# Nanobody recognition of a hydrogenase accessory protein

The target is a hydrogenase accessory protein from Hyphomicrobiales.

Target sequence: MPPVAAPDLHPLVRRLSEAGAWPSVETLEDAATLDARDHFLFLPSHGKAHLESPDIAVVLPELVKALGGSEAIGIAIAGPKAEAALRETMSLALPAIVVLRAGQPVGAIARMRDWDEYLDKLRALLAAPSAATH

Starting nanobody, numbered sequentially rather than by an antibody scheme: QVQLVESGGGMVQPGGSLRLSCAASGFSFSNSYMSWVRRAPGKGPEWVSSILSMGDVTLYADSVKGRFTISRDNAKNTLYLQMNSLKPEDTALYYCAKARSLFTGILSDWGQGTQVTVSS

Co-folded model of the target and the binder:
């Protein structure tokens, strides 16, 4: 019997990420290759099925629309290595959204949240000073 | 204190239509994702449809796509399900749910349900 790897991504997460052409961030260094916009980096819980992963994938483009639109905010999806690294360094429960600025994490929101909580927290992260101002 | 009261169920012949309503109170309806979940006789709960808080994104189980339409009126704190082209397989107790998961009813607050019966 061939080994059966856990599903890498929920089918809906794969479909939405492909339809939206979300760049994949395979390693933390890949985040530096994203364009100049702030990005919502989706950590979809690779290899471990989670009921909230498709929920967040559905909501994520709508959050971008509400918070400034796709011209101001990009969406990317983390590969397994970048996800594991961010989970460890930021002590995140998965699935999660990490806000990136100039390839660096500004902050994160773990798990599925109510709409207003997402808006309040993500708006605050988008307003946070860049790391270059330290 | 979540209160969800479903109505609009009834008996209808195959091919018919019904419109279900759900009056919501005890929470911020306009800030909540909402779902319809159904339970057919002798079966567990089956997710039917979900709608995001602004009403601009709707999701459907494959079994009801193209036949059912979920909508909401945030000013009236009311959720709706328009059911067209009804089939005997749609016979179930239909629940309105304050959703914590968009694709299941398992982690949701439910109402008491309204019965839909589709028979010849």
């Amino acid at each position: 019997m061939p080994p059966v790897a856990a599903p890498d991504l929920h089918p809906l997460v794969r479909r939405l990420s492909e339809a939206g052409a979300w760049p994949s961030v395979e390693t933390l260094e890949d985040a530096a290759t994203l364009d100049a916009r702030d990005h919502f980096l989706f950590l979809p819980s690779h290899g471990k099925a989670h009921l909230e992963s498709p929920d967040i994938a559905v909501v994520l483009p709508e959050l971008v629309k509400a918070l400034g639109g796709s011209e101001a905010i990009g969406i990317a999806i983390a590969g397994p290595k970048a996800e594991a690294a961010l989970r460890e360094t930021m002590s995140l429960a998965l699935p999660a959204i990490v806000v990136l600025r100039a390839g660096q994490p500004v902050g994160a929101i773990a798990r599925m949240r109510d709409w207003d909580e997402y808006l309040d927290k993500l708006r605050a992260l988008l307003a946070a000073p860049s790391a270059a101002t330290h | 204190q979540v209160q969800l009261v479903e109505s609009g169920g009834g008996m209808v012949q195959p091919g018919g239509s019904l419109r279900l309503s759900c009056a919501a109170s005890g929470f911020s309806f306009s800030n909540s994702y909402m779902s319809w979940v159904r339970r057919a006789p002798g079966k567990g709960p089956e997710w039917v449809s979900s709608i995001l808080s602004m009403g601009d994104v709707t999701l459907y189980a494959d079994s009801v796509k193209g036949r059912f339409t979920i909508s909401r009126d945030n000013a009236k704190n009311t959720l709706y399900l328009q059911m067209n082209s009804l089939k005997p397989e749609d016979t179930a107790l239909y629940y309105c749910a304050k959703a914590r998961s968009l694709f299941t009813g398992i982690l949701s607050d439910w109402g008491q349900g309204t019965q839909v019966t589709v028979s010849s």

All structures and effects described here come from a model that predicts and scores the complex, not from measurement.

## CDR3 and CDR1 against the target's helices and loop

The first candidate carries S101V in CDR3 and scores below the starting design. The binder's S101 only grazes target D55, and with valine the model finds no reliable placement for the nanobody. A branched, nonpolar side chain is probably a poorer neighbour for a carboxylate than a small hydroxyl is. The starting design remains the current lead.

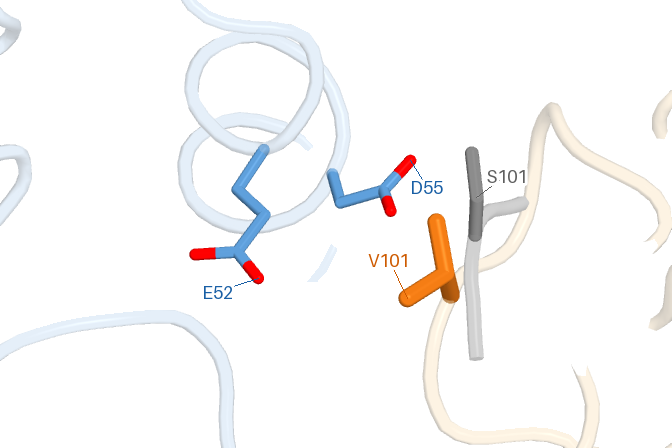
S101V is shown beside target E52 and D55, with the old side chain gray, the new one orange and target residues blue. The close-ups each come from a single predicted structure, whose polar contacts are dashed; the discussion ignores those that don't recur across predictions.

With Y33H in CDR1, predicted affinity is lower. The binder's Y33 rests against target V59, M112 and D114 and hydrogen bonds to the backbone of R113, spanning a helix and a loop. The histidine variant has no dependable pose, perhaps because its smaller ring cannot cover the same span. Tyrosine stays.

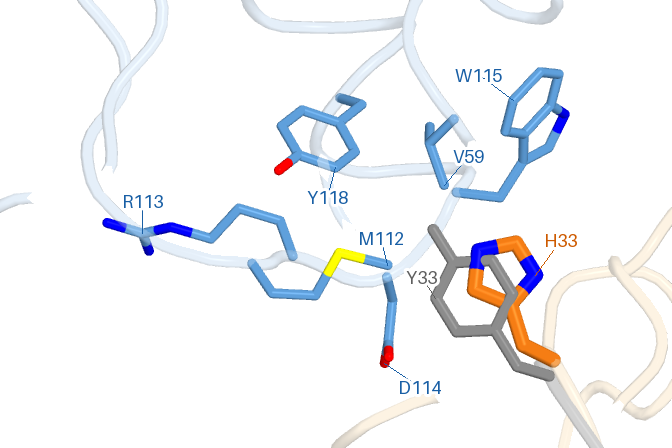
Y33H is shown with target V59, M112, R113, D114, W115 and Y118.

Combining R100L and F103R in CDR3 gives a predicted loss. In the current lead, R100 lightly brushes target D55 and M112, while F103 lies on a nonpolar patch of target L12, P54 and V58. Placing a charge on that patch could be costly, but the variant's pose is uncertain and the two effects cannot be separated. Neither substitution is kept.

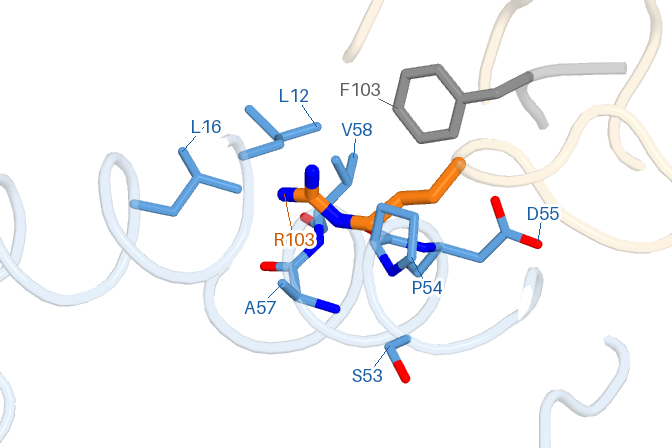
F103R is laid onto the earlier design's pose, near target L12, P54, D55 and V58.

## CDR3 and the acidic residues around it

The pair G105P and I106R scores above the current lead and replaces it. Neither original residue holds a steady contact with the target. P105 has none either, but R106 forms a salt bridge with target E52. The charge pairing may help, and proline may restrict the loop's flexibility, though neither substitution is tested alone.

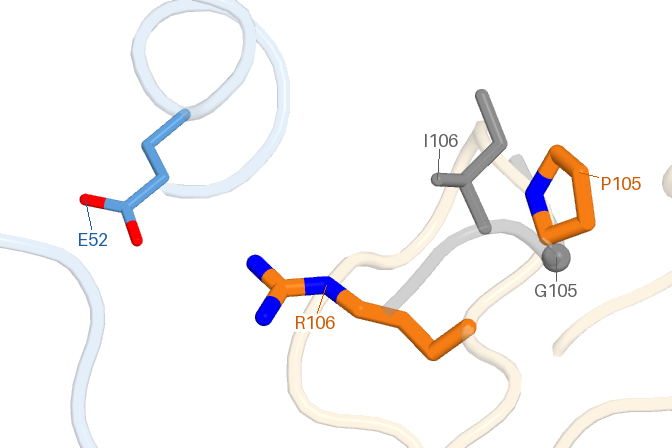
G105P and I106R are shown with target E52.

Predicted binding is improved by S101N. Where serine hardly reaches target D55, asparagine hydrogen bonds to it. Elsewhere, binder L52 gains contact with target V58, and binder N31 stops packing against target D116. Together with the valine result, this suggests that position 101 suits a hydrogen bond donor long enough to reach the carboxylate. N101 is carried forward.

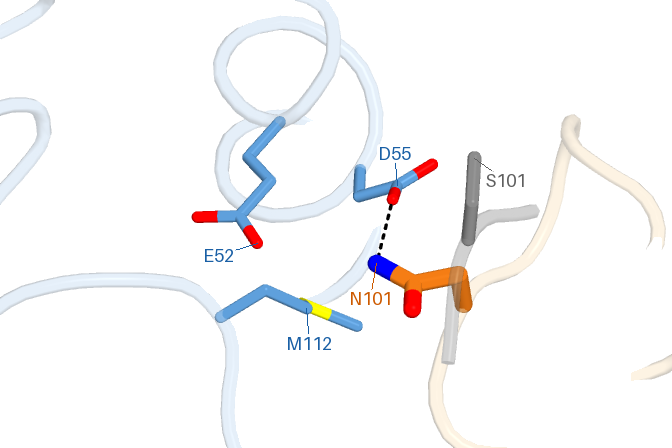
S101N is shown among target E52, D55 and M112.

R100L on its own brings a large predicted loss and is set aside. In the current lead, R100 now makes a salt bridge with D114 in the target's loop. Leucine has neither the charge nor the reach for that pairing, which plausibly explains why the complex can no longer be modelled with confidence.

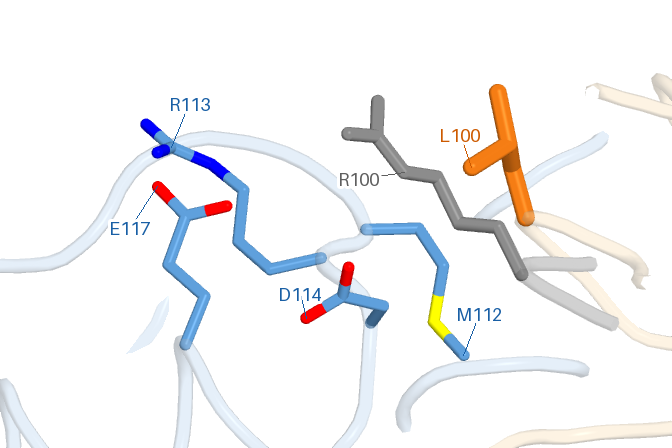
R100L is shown beside target M112, R113, D114 and E117.

## The helical face and the binder's aromatic side chains

A candidate with V57S in CDR2 is predicted to bind more weakly. The binder's V57 sits against target E62. Serine keeps that contact and adds a hydrogen bond, and binder N31 regains its packing with target D116, so the contacts do not explain the loss. One possibility is that the new hydrogen bond merely replaces bonds to water, while valine's nonpolar surface is forfeited. V57 is retained.

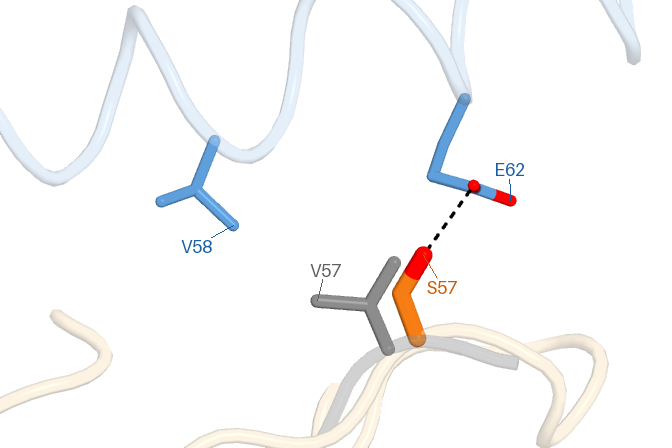
V57S is shown with target V58 and E62.

Together, N101S and F103Y score far below the current lead, and both are dropped. N101 supplies a hydrogen bond to target D55, and F103 covers target L12, P54, D55 and V58. The variant yields no trustworthy pose. Returning to serine undoes an earlier predicted gain, and tyrosine's hydroxyl may fit poorly on a mostly nonpolar patch, but its share of the loss is unknown.

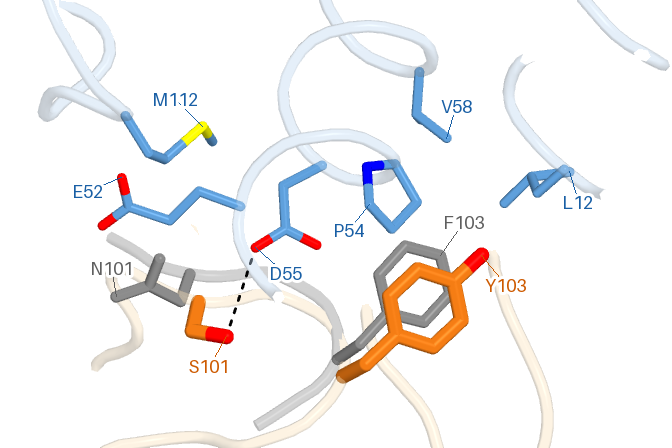
N101S and F103Y are shown with target L12, E52, P54, D55, V58 and M112.

Y33K sharply reduces predicted binding. The current lead's tyrosine contacts target V59, M112, D114 and W115 and bonds to the R113 backbone, whereas the lysine variant cannot be placed reliably. Although lysine might seem a good partner for target D114, it has no broad, flat surface. Since histidine also scores lower, the site appears to favor tyrosine's combination of ring and hydroxyl, and Y33 remains.

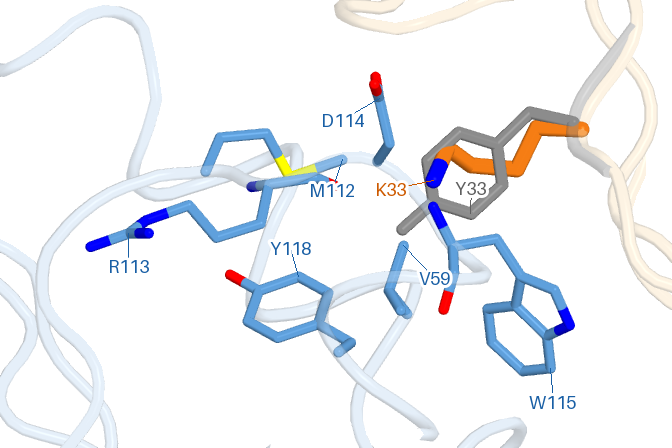
Y33K is laid onto the earlier design's pose, among target V59, M112, R113, D114, W115 and Y118.

When F103R is made alone, predicted affinity is much lower. Phenylalanine's contacts with target L12, P54, D55 and V58 give way to an uncertain pose. This time the loss belongs to position 103. The likely reason is that attraction to target D55 cannot repay the cost of putting a charged group against the other, nonpolar residues. The current lead is unchanged.

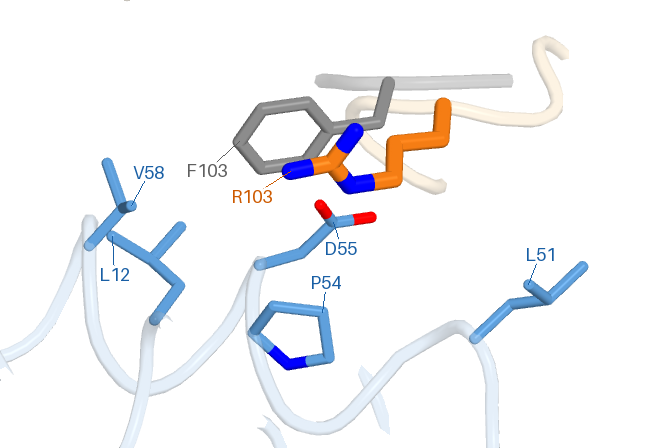
F103R is shown with target L12, L51, P54, D55 and V58.

The F103W candidate is predicted to bind far more weakly. Tryptophan offers the same target patch an aromatic surface, yet the model does not settle on a bound arrangement. Its larger ring system may not fit where phenylalanine does, implying that size and shape matter here as well as nonpolar character. F103 stays.

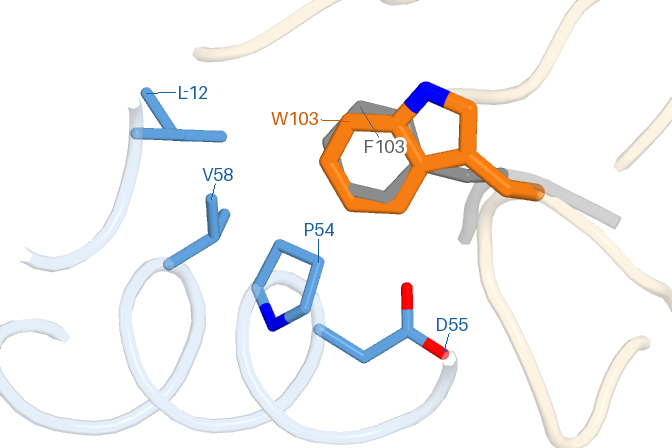
F103W is shown against target L12, P54, D55 and V58.

## CDR2 and its neighbours across the helices and loop

Pairing D56L in CDR2 with R100N in CDR3 produces a large predicted loss. The binder's D56 lies near the like charge of target E62 but also forms a salt bridge with target K65, while binder R100 pairs with target D114. The substitutions remove both binder charges and leave no credible pose. Given the R100L result, losing arginine could be enough, so little can be concluded about D56L. Neither is adopted.

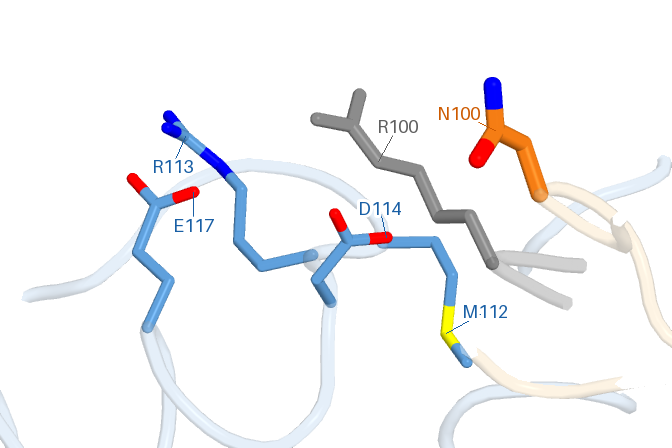
R100N is shown beside target M112, R113, D114 and E117.

S53P in CDR2 scores far above the current lead and takes its place. Serine and proline both lie against target W115, and the added contacts appear at other positions. Binder M54 now meets target E62 and K65, and binder N31 packs against target D116. Proline restricts the backbone, so it may hold CDR2 in a shape that presents M54 to the helix, while its own ring suits the flat face of tryptophan.

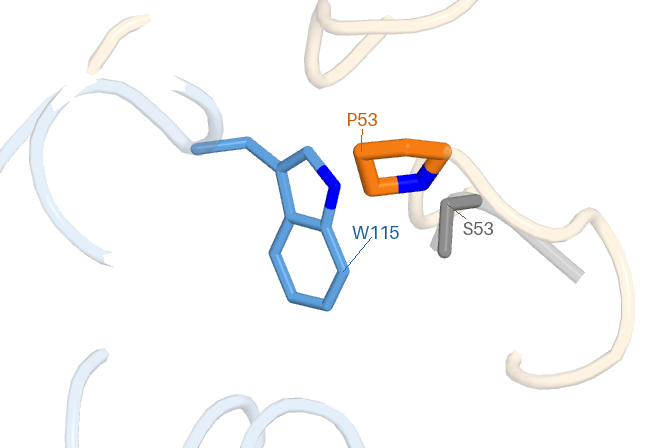
S53P is shown with target W115.

With P53L, predicted binding is greatly reduced. Leucine still touches target W115, but binder M54 loses its contacts with target E62, K65 and W115. All three residues tried at position 53 reach the tryptophan, so that contact alone does not distinguish them. The comparison points to loop shape, more than hydrophobicity, as proline's contribution. P53 is kept.

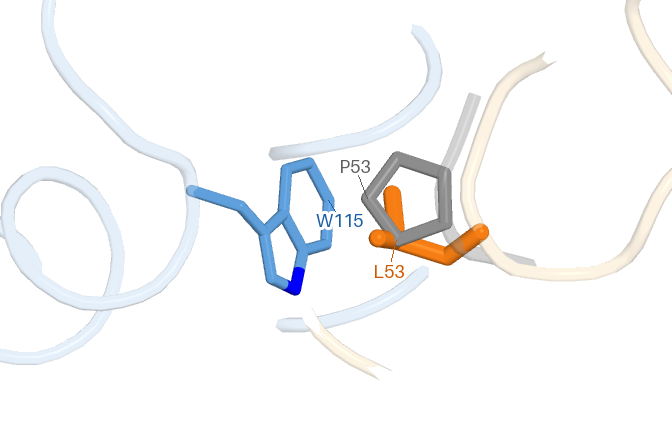
P53L is shown with target W115.

L52F, also in CDR2, gives a much lower predicted affinity. Both side chains contact target V58, V59 and E62, but the surrounding interface changes. Binder Y33 loses its hydrogen bonds to the backbone of target R113 and W115, and binder N31 loses contact with W115. A new salt bridge from binder K98 to target D114 and a backbone hydrogen bond from binder F103 to target D55 do not compensate. The bulkier ring may shift the nanobody enough to unseat CDR1. Leucine is retained.

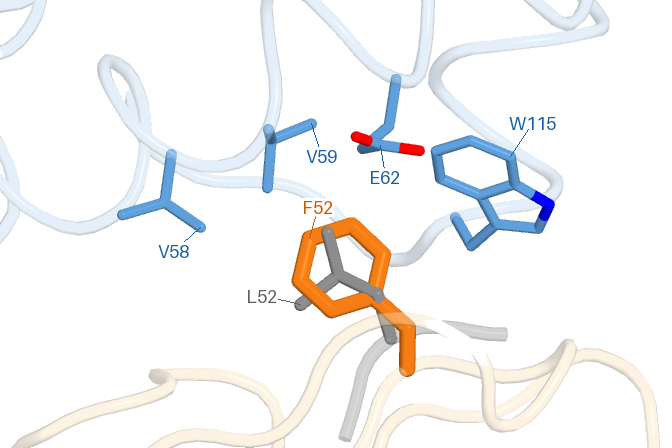
L52F is shown among target V58, V59, E62 and W115.

## The interface as a whole

The best design in the series carries S53P, S101N, G105P and I106R. It scores far above the starting design, and its interface is predicted with confidence.

Final sequence: QVQLVESGGGMVQPGGSLRLSCAASGFSFSNSYMSWVRRAPGKGPEWVSSILPMGDVTLYADSVKGRFTISRDNAKNTLYLQMNSLKPEDTALYYCAKARNLFTPRLSDWGQGTQVTVSS

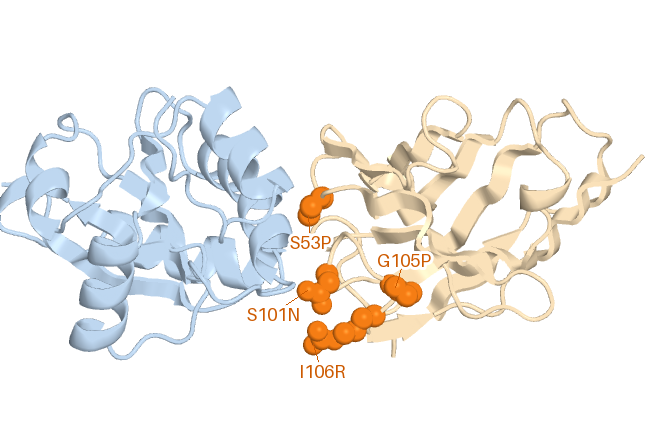
The whole final complex is shown with the target pale blue, the binder pale orange and the side chains that differ from the start as orange spheres.

The predictions favor a binder with two closely fitted aromatic residues. Tyrosine at position 33 links target V59 to the M112 to W115 segment and bonds to that segment's backbone. Phenylalanine at 103 covers the patch formed by target L12, P54 and V58. Along the target helix bearing V58, V59 and E62, moderately sized aliphatic residues are preferred at binder positions 52 and 57. Proline is favored at 53, against target W115, apparently because it positions binder M54. Binder L59 and L102 also contact target V58, though no alternatives are tested.

Around this core, the predictions favor partners for the target's acidic residues: arginine at 100 for D114 and asparagine at 101 for D55. Binder P105 and R106 are supported only as a pair, and the salt bridge to target E52 is not among the final design's modelled contacts.

The changes to avoid, on these predictions, are charge or extra bulk at 103, histidine or lysine at 33, a larger ring at 52, serine at 57, leucine at 53, and nonpolar replacements at 100 or 101. A new hydrogen bond or salt bridge does not by itself raise predicted affinity, and each must be weighed against the fit of the whole interface.